The starting design is a 72-residue helical minibinder that lies against its target, an HTH arsR-type domain-containing protein, mainly through its second helix. Structures and changes in binding are all predicted by computer, not measured in the lab.

Target: MELRMINESSSEEILKDIKSTLEEIKAILVLLNQDRLEEMKKRLLPEGSVKKQIYDLCDGTKTTTEMAQIIGKTESYVRSYLSILRRQGLVRSVKKDGKLLHEQIF

Starting design: NDADDDDDDAEARARATLAALDEFEREFNRVMSRLADEADDGISSLIDDVRDDGKYLFRLARLLVRDAVRRQ

Co-folded model of the target and the binder:
């Protein structure tokens, strides 16, 4: 029992260290490529487009339904753009408290 | 080789880098899957978080590699 609990605690610490390291590597990649990433966003997210409006709403707090209500579009319409944004590496979707929320990767 | 193939060398290097990232991602996911199979419910959600973080880090890395070749 005690060895099992110690091993579980050790595994959790290792996983947290891995997660922290991945976040640190991401932060370094973003920092070193900041100008390229901004230019890429300007190219992929045209000013005034619905695609950019959806991307700007991806703050990690909103469901697809809430985004659709805000921009006056159907859920299906917003979901299609979220799929594109995920494929392009601009947005990730994370399940939190039974809700699927969407946040910008960079 | 000769100087006329410098652009081909850069493209070949990018292709090799993308292949290496794909292989690393496959190995990363194999390790994560093994951890998930052996994990209790207490750390399962953390494994999923780490797996997701890795997925999007590798996408960002590939995006930057492809973009660098396009700009050259």
């Amino acid at each position: 029992m005690e060895l099992r609990m110690i091993n579980e605690s050790s595994s959790e610490e290792i996983l947290k260290d891995i997660k922290s390291t991945l976040e640190e590597i991401k932060a370094i990649l973003v920092l070193l490529n900041q100008d390229r990433l901004e230019e890429m966003k300007k190219r992929l997210l045209p000013e005034g487009s619905v695609k950019k409006q959806i991307y700007d709403l991806c703050d990690g707090t909103k469901t697809t339904t809430e985004m659709a209500q805000i921009i006056g579009k159907t859920e299906s319409y917003v979901r299609s753009y979220l799929s594109i944004l995920r494929r392009q590496g601009l947005v990730r979707s994370v399940k939190k408290d039974g809700k699927l929320l969407h946040e910008q990767i960079f | 080789n000769d100087a006329d193939d410098d652009d081909d060398d850069a493209e070949a290097r990018a292709r090799a880098t993308l292949a290496a990232l794909d292989e690393f991602e496959r190995e990363f996911n194999r390790v994560m899957s093994r951890l998930a199979d052996e994990a209790d419910d207490g750390i399962s959600s953390l494994i999923d978080d780490v797996r997701d973080d890795g997925k999007y880090l590798f996408r960002l890395a590939r995006l930057l590699v492809r973009d660098a070749v396009r700009r050259q």

Binder residues F28, L35, L46, I47, V50 and L57 line a hydrophobic stretch of target helix running from L15 to I25. Binder D53 forms salt bridges with target K19 and R92, while Y56 rests on target R92 and I105. Further along, binder L60, L63 and L64 cover target L29, L37, M40 and F106, and D67 and R71 face target R36, E39 and R43. Each trial changes the binder and is compared with the baseline, the best design up to that point.

Trial 1, L64I, ranks better and becomes the baseline. Leucine touches target N33 and L37 and makes a backbone hydrogen bond to R36; isoleucine keeps only N33. Binder D67 now packs against target R36, but L60 leaves target L29 and R71 loses its salt bridge to target E39. The branched side chain may seat this end of the helix differently, though the contacts do not explain the gain.

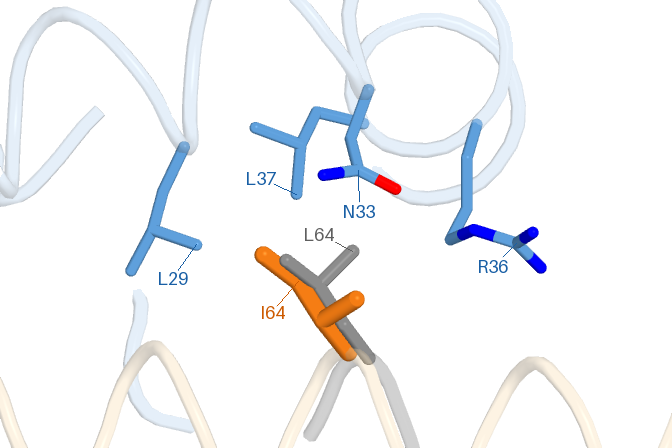
L64I beside target L29, N33, R36 and L37, with the old side chain gray, the new one orange and target residues blue. Each close-up shows one of several predicted models, with close polar atoms joined by dashes; the text counts only contacts that most of the models share.

Trial 2, Y56S, leaves the ranking about the same and is not kept. The tyrosine lies on target R92 and I105, whereas serine only grazes R92, so the ring appears to contribute little.

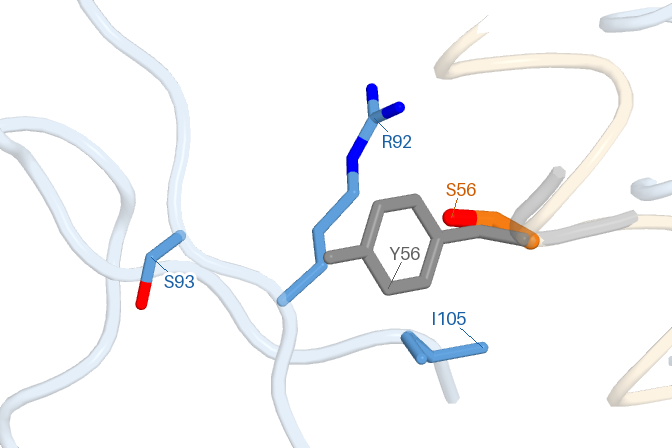
Y56S near target R92, S93 and I105.

Trial 3, L60D+I64T, ranks far worse. The original residues contact target F106 and N33, respectively, but the variant cannot be placed reliably, so its contacts are unknown. Burying a carboxylate on a hydrophobic surface is usually costly and is a plausible cause, although the threonine may share responsibility.

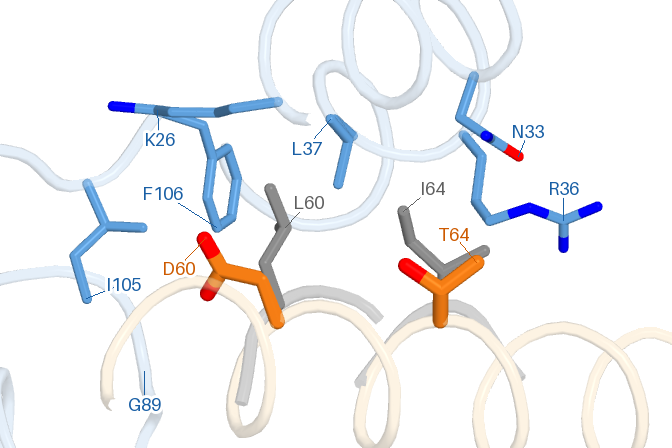
L60D+I64T laid onto the earlier design's pose, near target K26, N33, L37 and F106.

Trial 4, D67E+R71Q, ranks better, and both changes join L64I in the baseline. E67 retains the salt bridge to target R43 and the packing on R36 and M40, but gives up the salt bridge to R36. Binder R71 sat close to the like-charged target R36; neutral Q71 instead hydrogen-bonds to that residue's backbone and packs on R36 and E39. Binder I64 also reaches target L29, and A68 reaches R36. Relief of repulsion and a closer fit could both help, but the two changes are not tested separately.

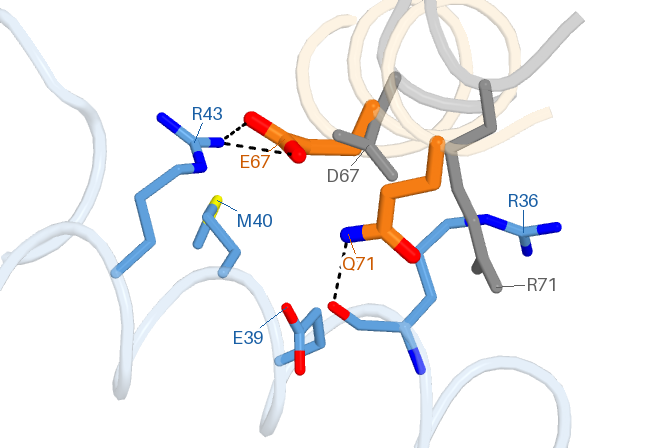
D67E+R71Q with target R36, E39, M40 and R43.

With L35V+I43L in trial 5, the ranking holds level and the baseline stays. Either residue at 35 only brushes target L15. In the binder's loop, leucine at 43 extends the contact from target L15 to E8, S11 and E12, but covering this polar edge brings no evident benefit.

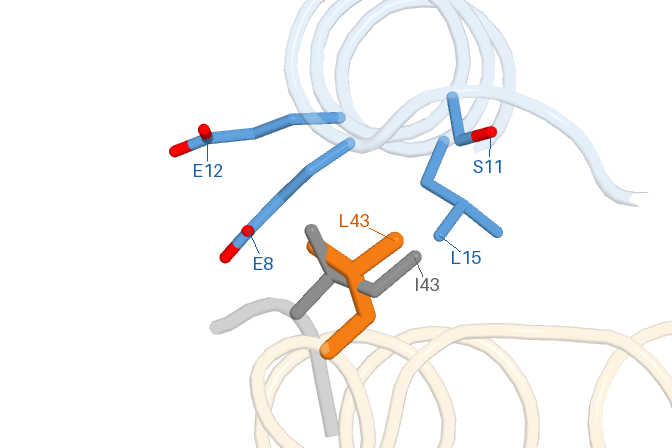
I43L with target E8, S11, E12 and L15.

Trial 6, V31Y+L46Y, also ranks about the same and is set aside. Y31 reaches target I18, where valine had no stable contact, and Y46 keeps target L15 while trading E12 for K19. Binder I43 and V50 both lose L15, so the rings seem to redistribute packing more than add to it.

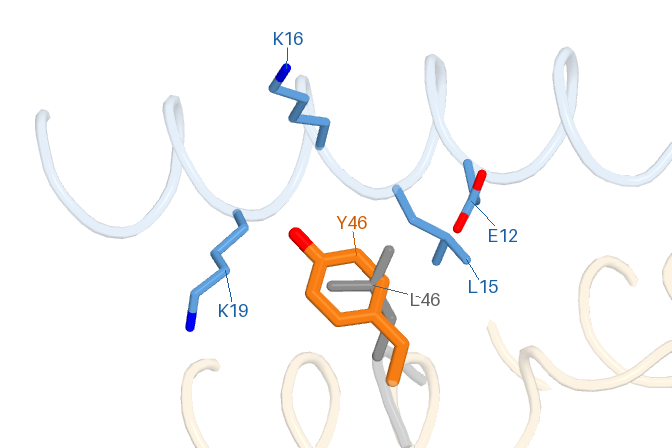
L46Y among target E12, L15, K16 and K19.

Trial 7 applies Y56S to the current baseline, with no appreciable change in rank. This time serine hydrogen-bonds to target R92 in place of the ring's packing on R92 and I105, and binder L60 picks up target L37. The ring again looks dispensable, but Y56 stays.

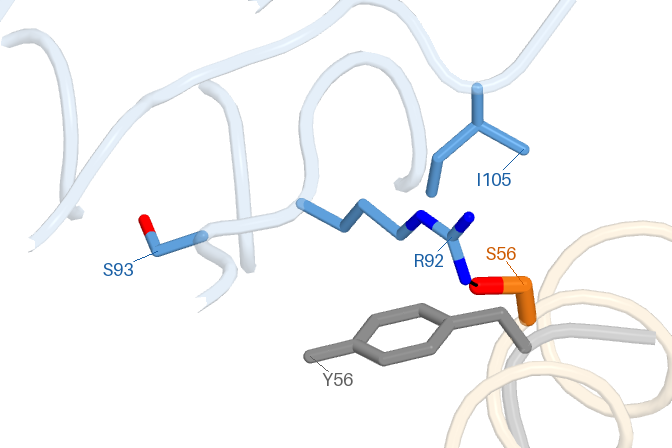
Y56S with target R92, S93 and I105.

Trial 8, D53Y+A68E, ranks far worse. Tyrosine packs on target K19, L22, E23 and K26 but forfeits the aspartate's salt bridges to K19 and R92. Binder D52 takes up R92, while V50 loses target I18. E68 touches target R36, as alanine did, without forming a salt bridge. Removing an acid from between basic residues is a likely cost, though A68E may contribute.

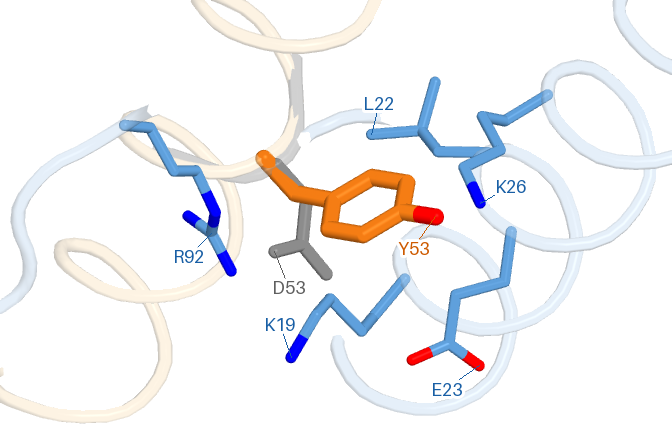
D53Y among target K19, L22, E23, K26 and R92.

In trial 9, R34E+E67Y, the design ranks far worse. Position 34 has no lasting target contact with either charge. Y67 keeps target M40 but loses the R43 salt bridge and the packing on R36. Binder I64 also leaves target L29, and Q71 loses its hydrogen bond. These losses point toward position 67, without excluding an indirect effect of R34E.

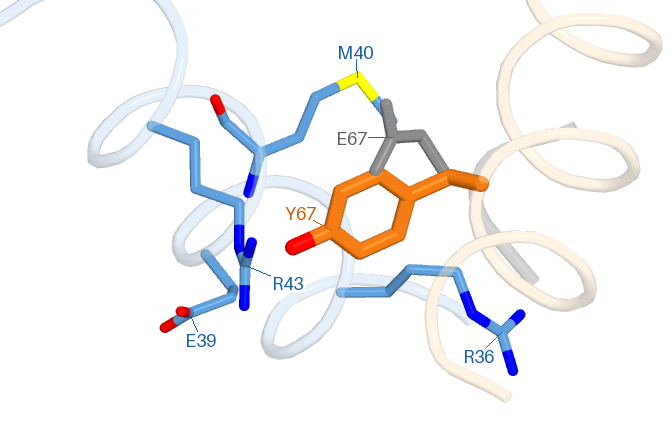
E67Y facing target R36, E39, M40 and R43.

Trial 10, D49E, ranks level with the baseline and is not retained. Aspartate hardly reaches target K19, and the longer glutamate forms a salt bridge with it. The new pair may add little because K19 already has a partner in binder D53.

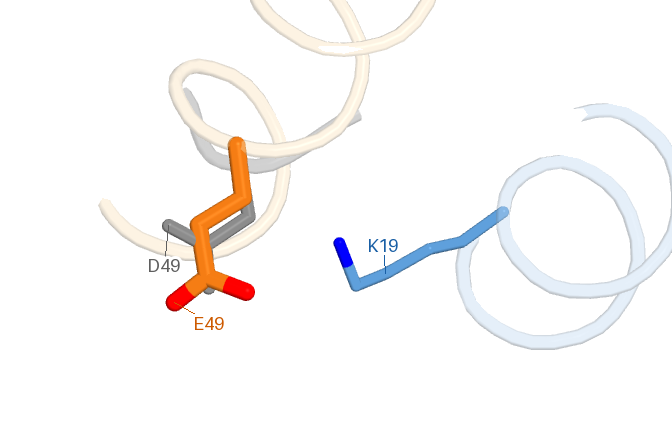
D49E next to target K19.

L35V+L60F, in trial 11, makes little difference to the ranking and is dropped. Position 35 remains marginal, and binder I43 loses target L15. Where L60 touches only target F106, phenylalanine also reaches K26, L29, V30, L37 and I105. This largely hydrophobic site evidently has room for a ring, but filling it yields no net gain here.

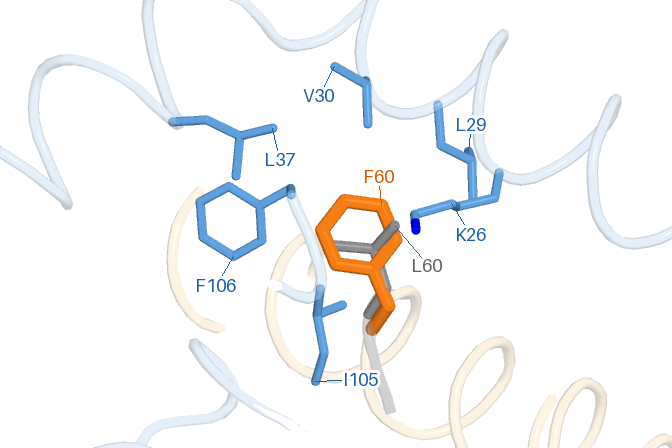
L60F with target K26, L29, V30, L37, I105 and F106.

Trial 12, D53W+Y56E, ranks worse. Like the earlier tyrosine, W53 covers target K19, L22, E23 and K26 at the expense of both salt bridges. E56 touches target R92 but loses I105, and binder D49 pairs with target K19. Since position 56 can lose its ring without penalty, the missing acid at 53 is the likelier cause, though neither change is isolated.

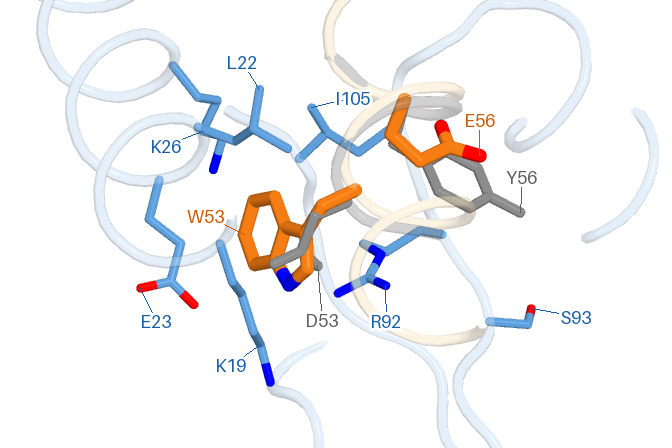
D53W+Y56E near target K19, L22, E23, K26, R92 and I105.

Trial 13, D37R, leaves the rank essentially unchanged and is not adopted. Neither side chain holds a contact with the target, which fits the indifference to reversing the charge on this part of the first helix.

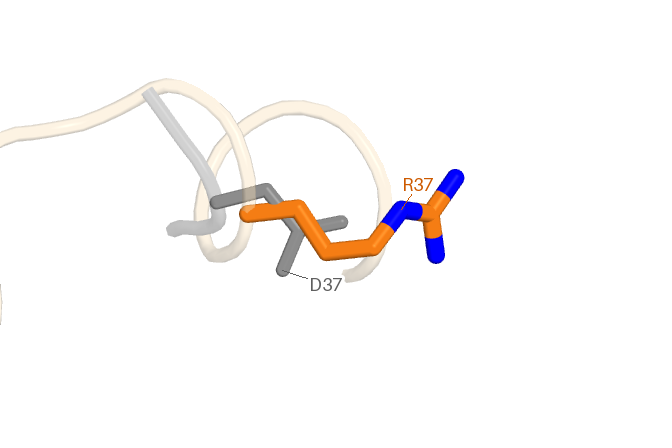
D37R, with no target residue close enough to be drawn.

Trial 14, R59G+E67A, ranks far worse. Glycine removes the hydrogen bond from binder R59 to the backbone of target R86 and may also destabilize the helix. A67 still touches target R36 and M40 but cannot pair with R43. Binder Q71 loses its hydrogen bond, and V50 loses target I18. The result echoes trial 9 in suggesting that the acid at 67 matters, although R59G could account for much of the drop.

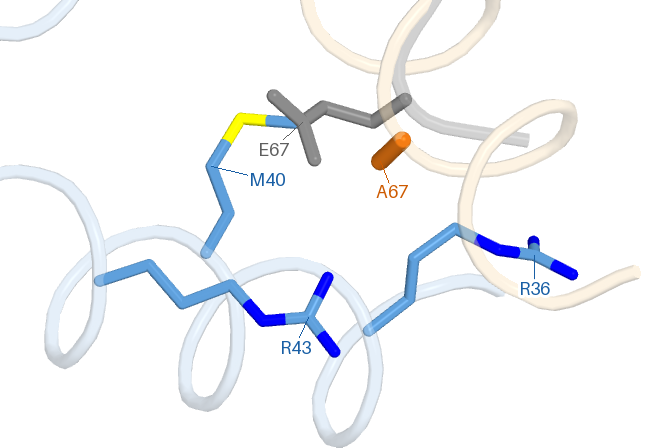
E67A with target R36, M40 and R43.

Trial 15, Y56F, ranks about the same, so tyrosine remains. Phenylalanine makes the same contacts with target R92 and I105, suggesting that the hydroxyl is unimportant.

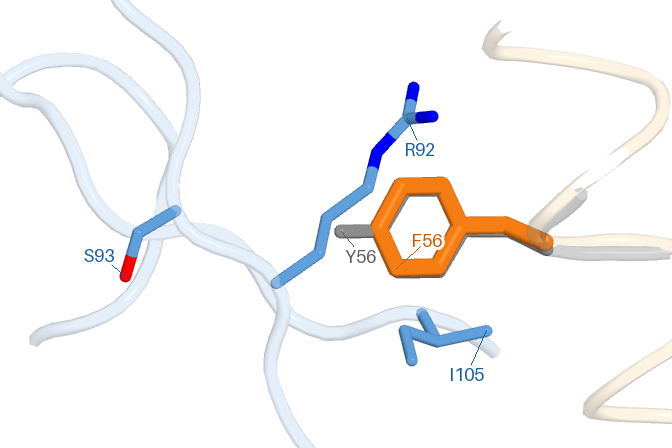
Y56F beside target R92, S93 and I105.

Trial 16, V50F, ranks far worse. The ring touches the same target residues as valine, L15, I18 and K19, but its neighbors lose contacts: binder F28 and L57 leave target L22, and I47 leaves L15. Phenylalanine is probably too bulky here and props the helices apart.

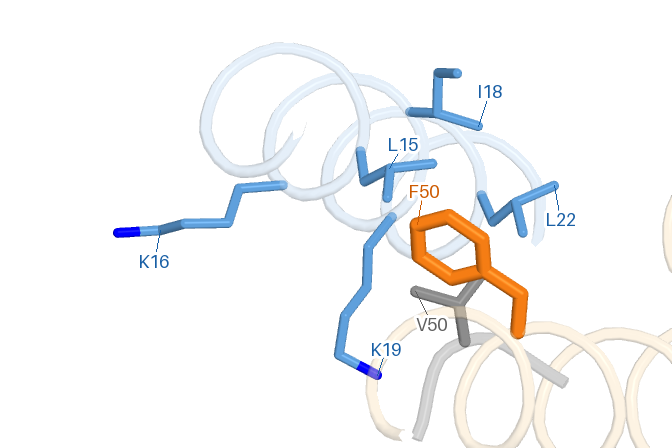
V50F against target L15, K16, I18, K19 and L22.

Trial 17, D53E, ranks on a par with the baseline and is not kept. Glutamate preserves the salt bridge to target R92, switches the other from K19 to K26, and packs on L22 and E23, still close to the latter's negative charge. Tolerance of a second acid supports the idea that charge matters more than exact length here.

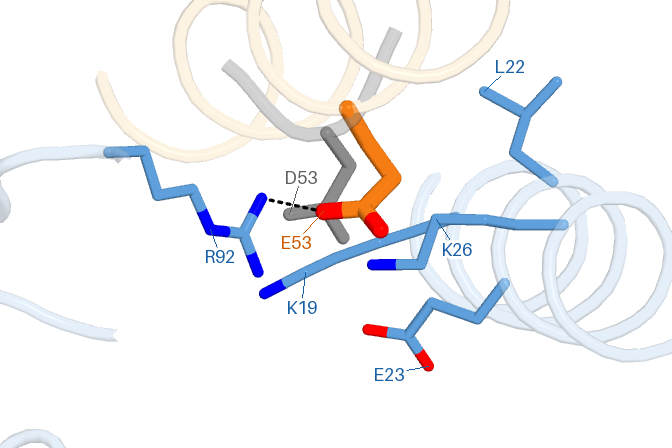
D53E among target K19, L22, E23, K26 and R92.

The best design overall is the one from trial 4, carrying L64I+D67E+R71Q. It ranks better than the start, and its interface is predicted with confidence.

Final design: NDADDDDDDAEARARATLAALDEFEREFNRVMSRLADEADDGISSLIDDVRDDGKYLFRLARLIVREAVRQQ

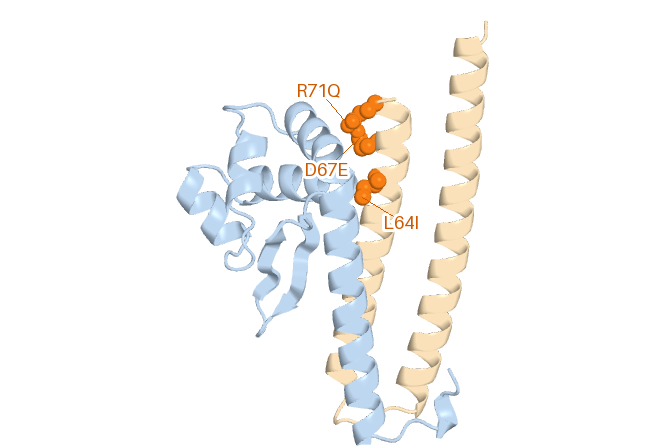
The final complex, with the target pale blue, the binder pale orange and side chains that differ from the start as orange spheres.

For this target, the predictions favor a helix with well-fitted hydrophobic side chains and correctly placed acids. A compact valine at binder position 50, supported by F28, I47 and L57, suits the surface around target L15, I18 and L22. Positions 60, 63 and 64 carry the second hydrophobic patch, around target L29, M40 and F106, with leucine or phenylalanine accepted at 60 and isoleucine preferred to leucine at 64. Aspartate or glutamate at 53 complements target R92 and a nearby lysine. Glutamate at 67, paired with target R43, is favored together with neutral glutamine at 71 beside target R36. Positions 37, 49 and 56 tolerate the single changes tried.

The predictions argue most directly against a bulky ring at 50. On evidence from paired changes, they also disfavor polar residues at 60 and 64, replacing the acids at 53 or 67 with uncharged side chains, and glycine in place of R59. Extra contacts alone are not enough to improve predicted binding.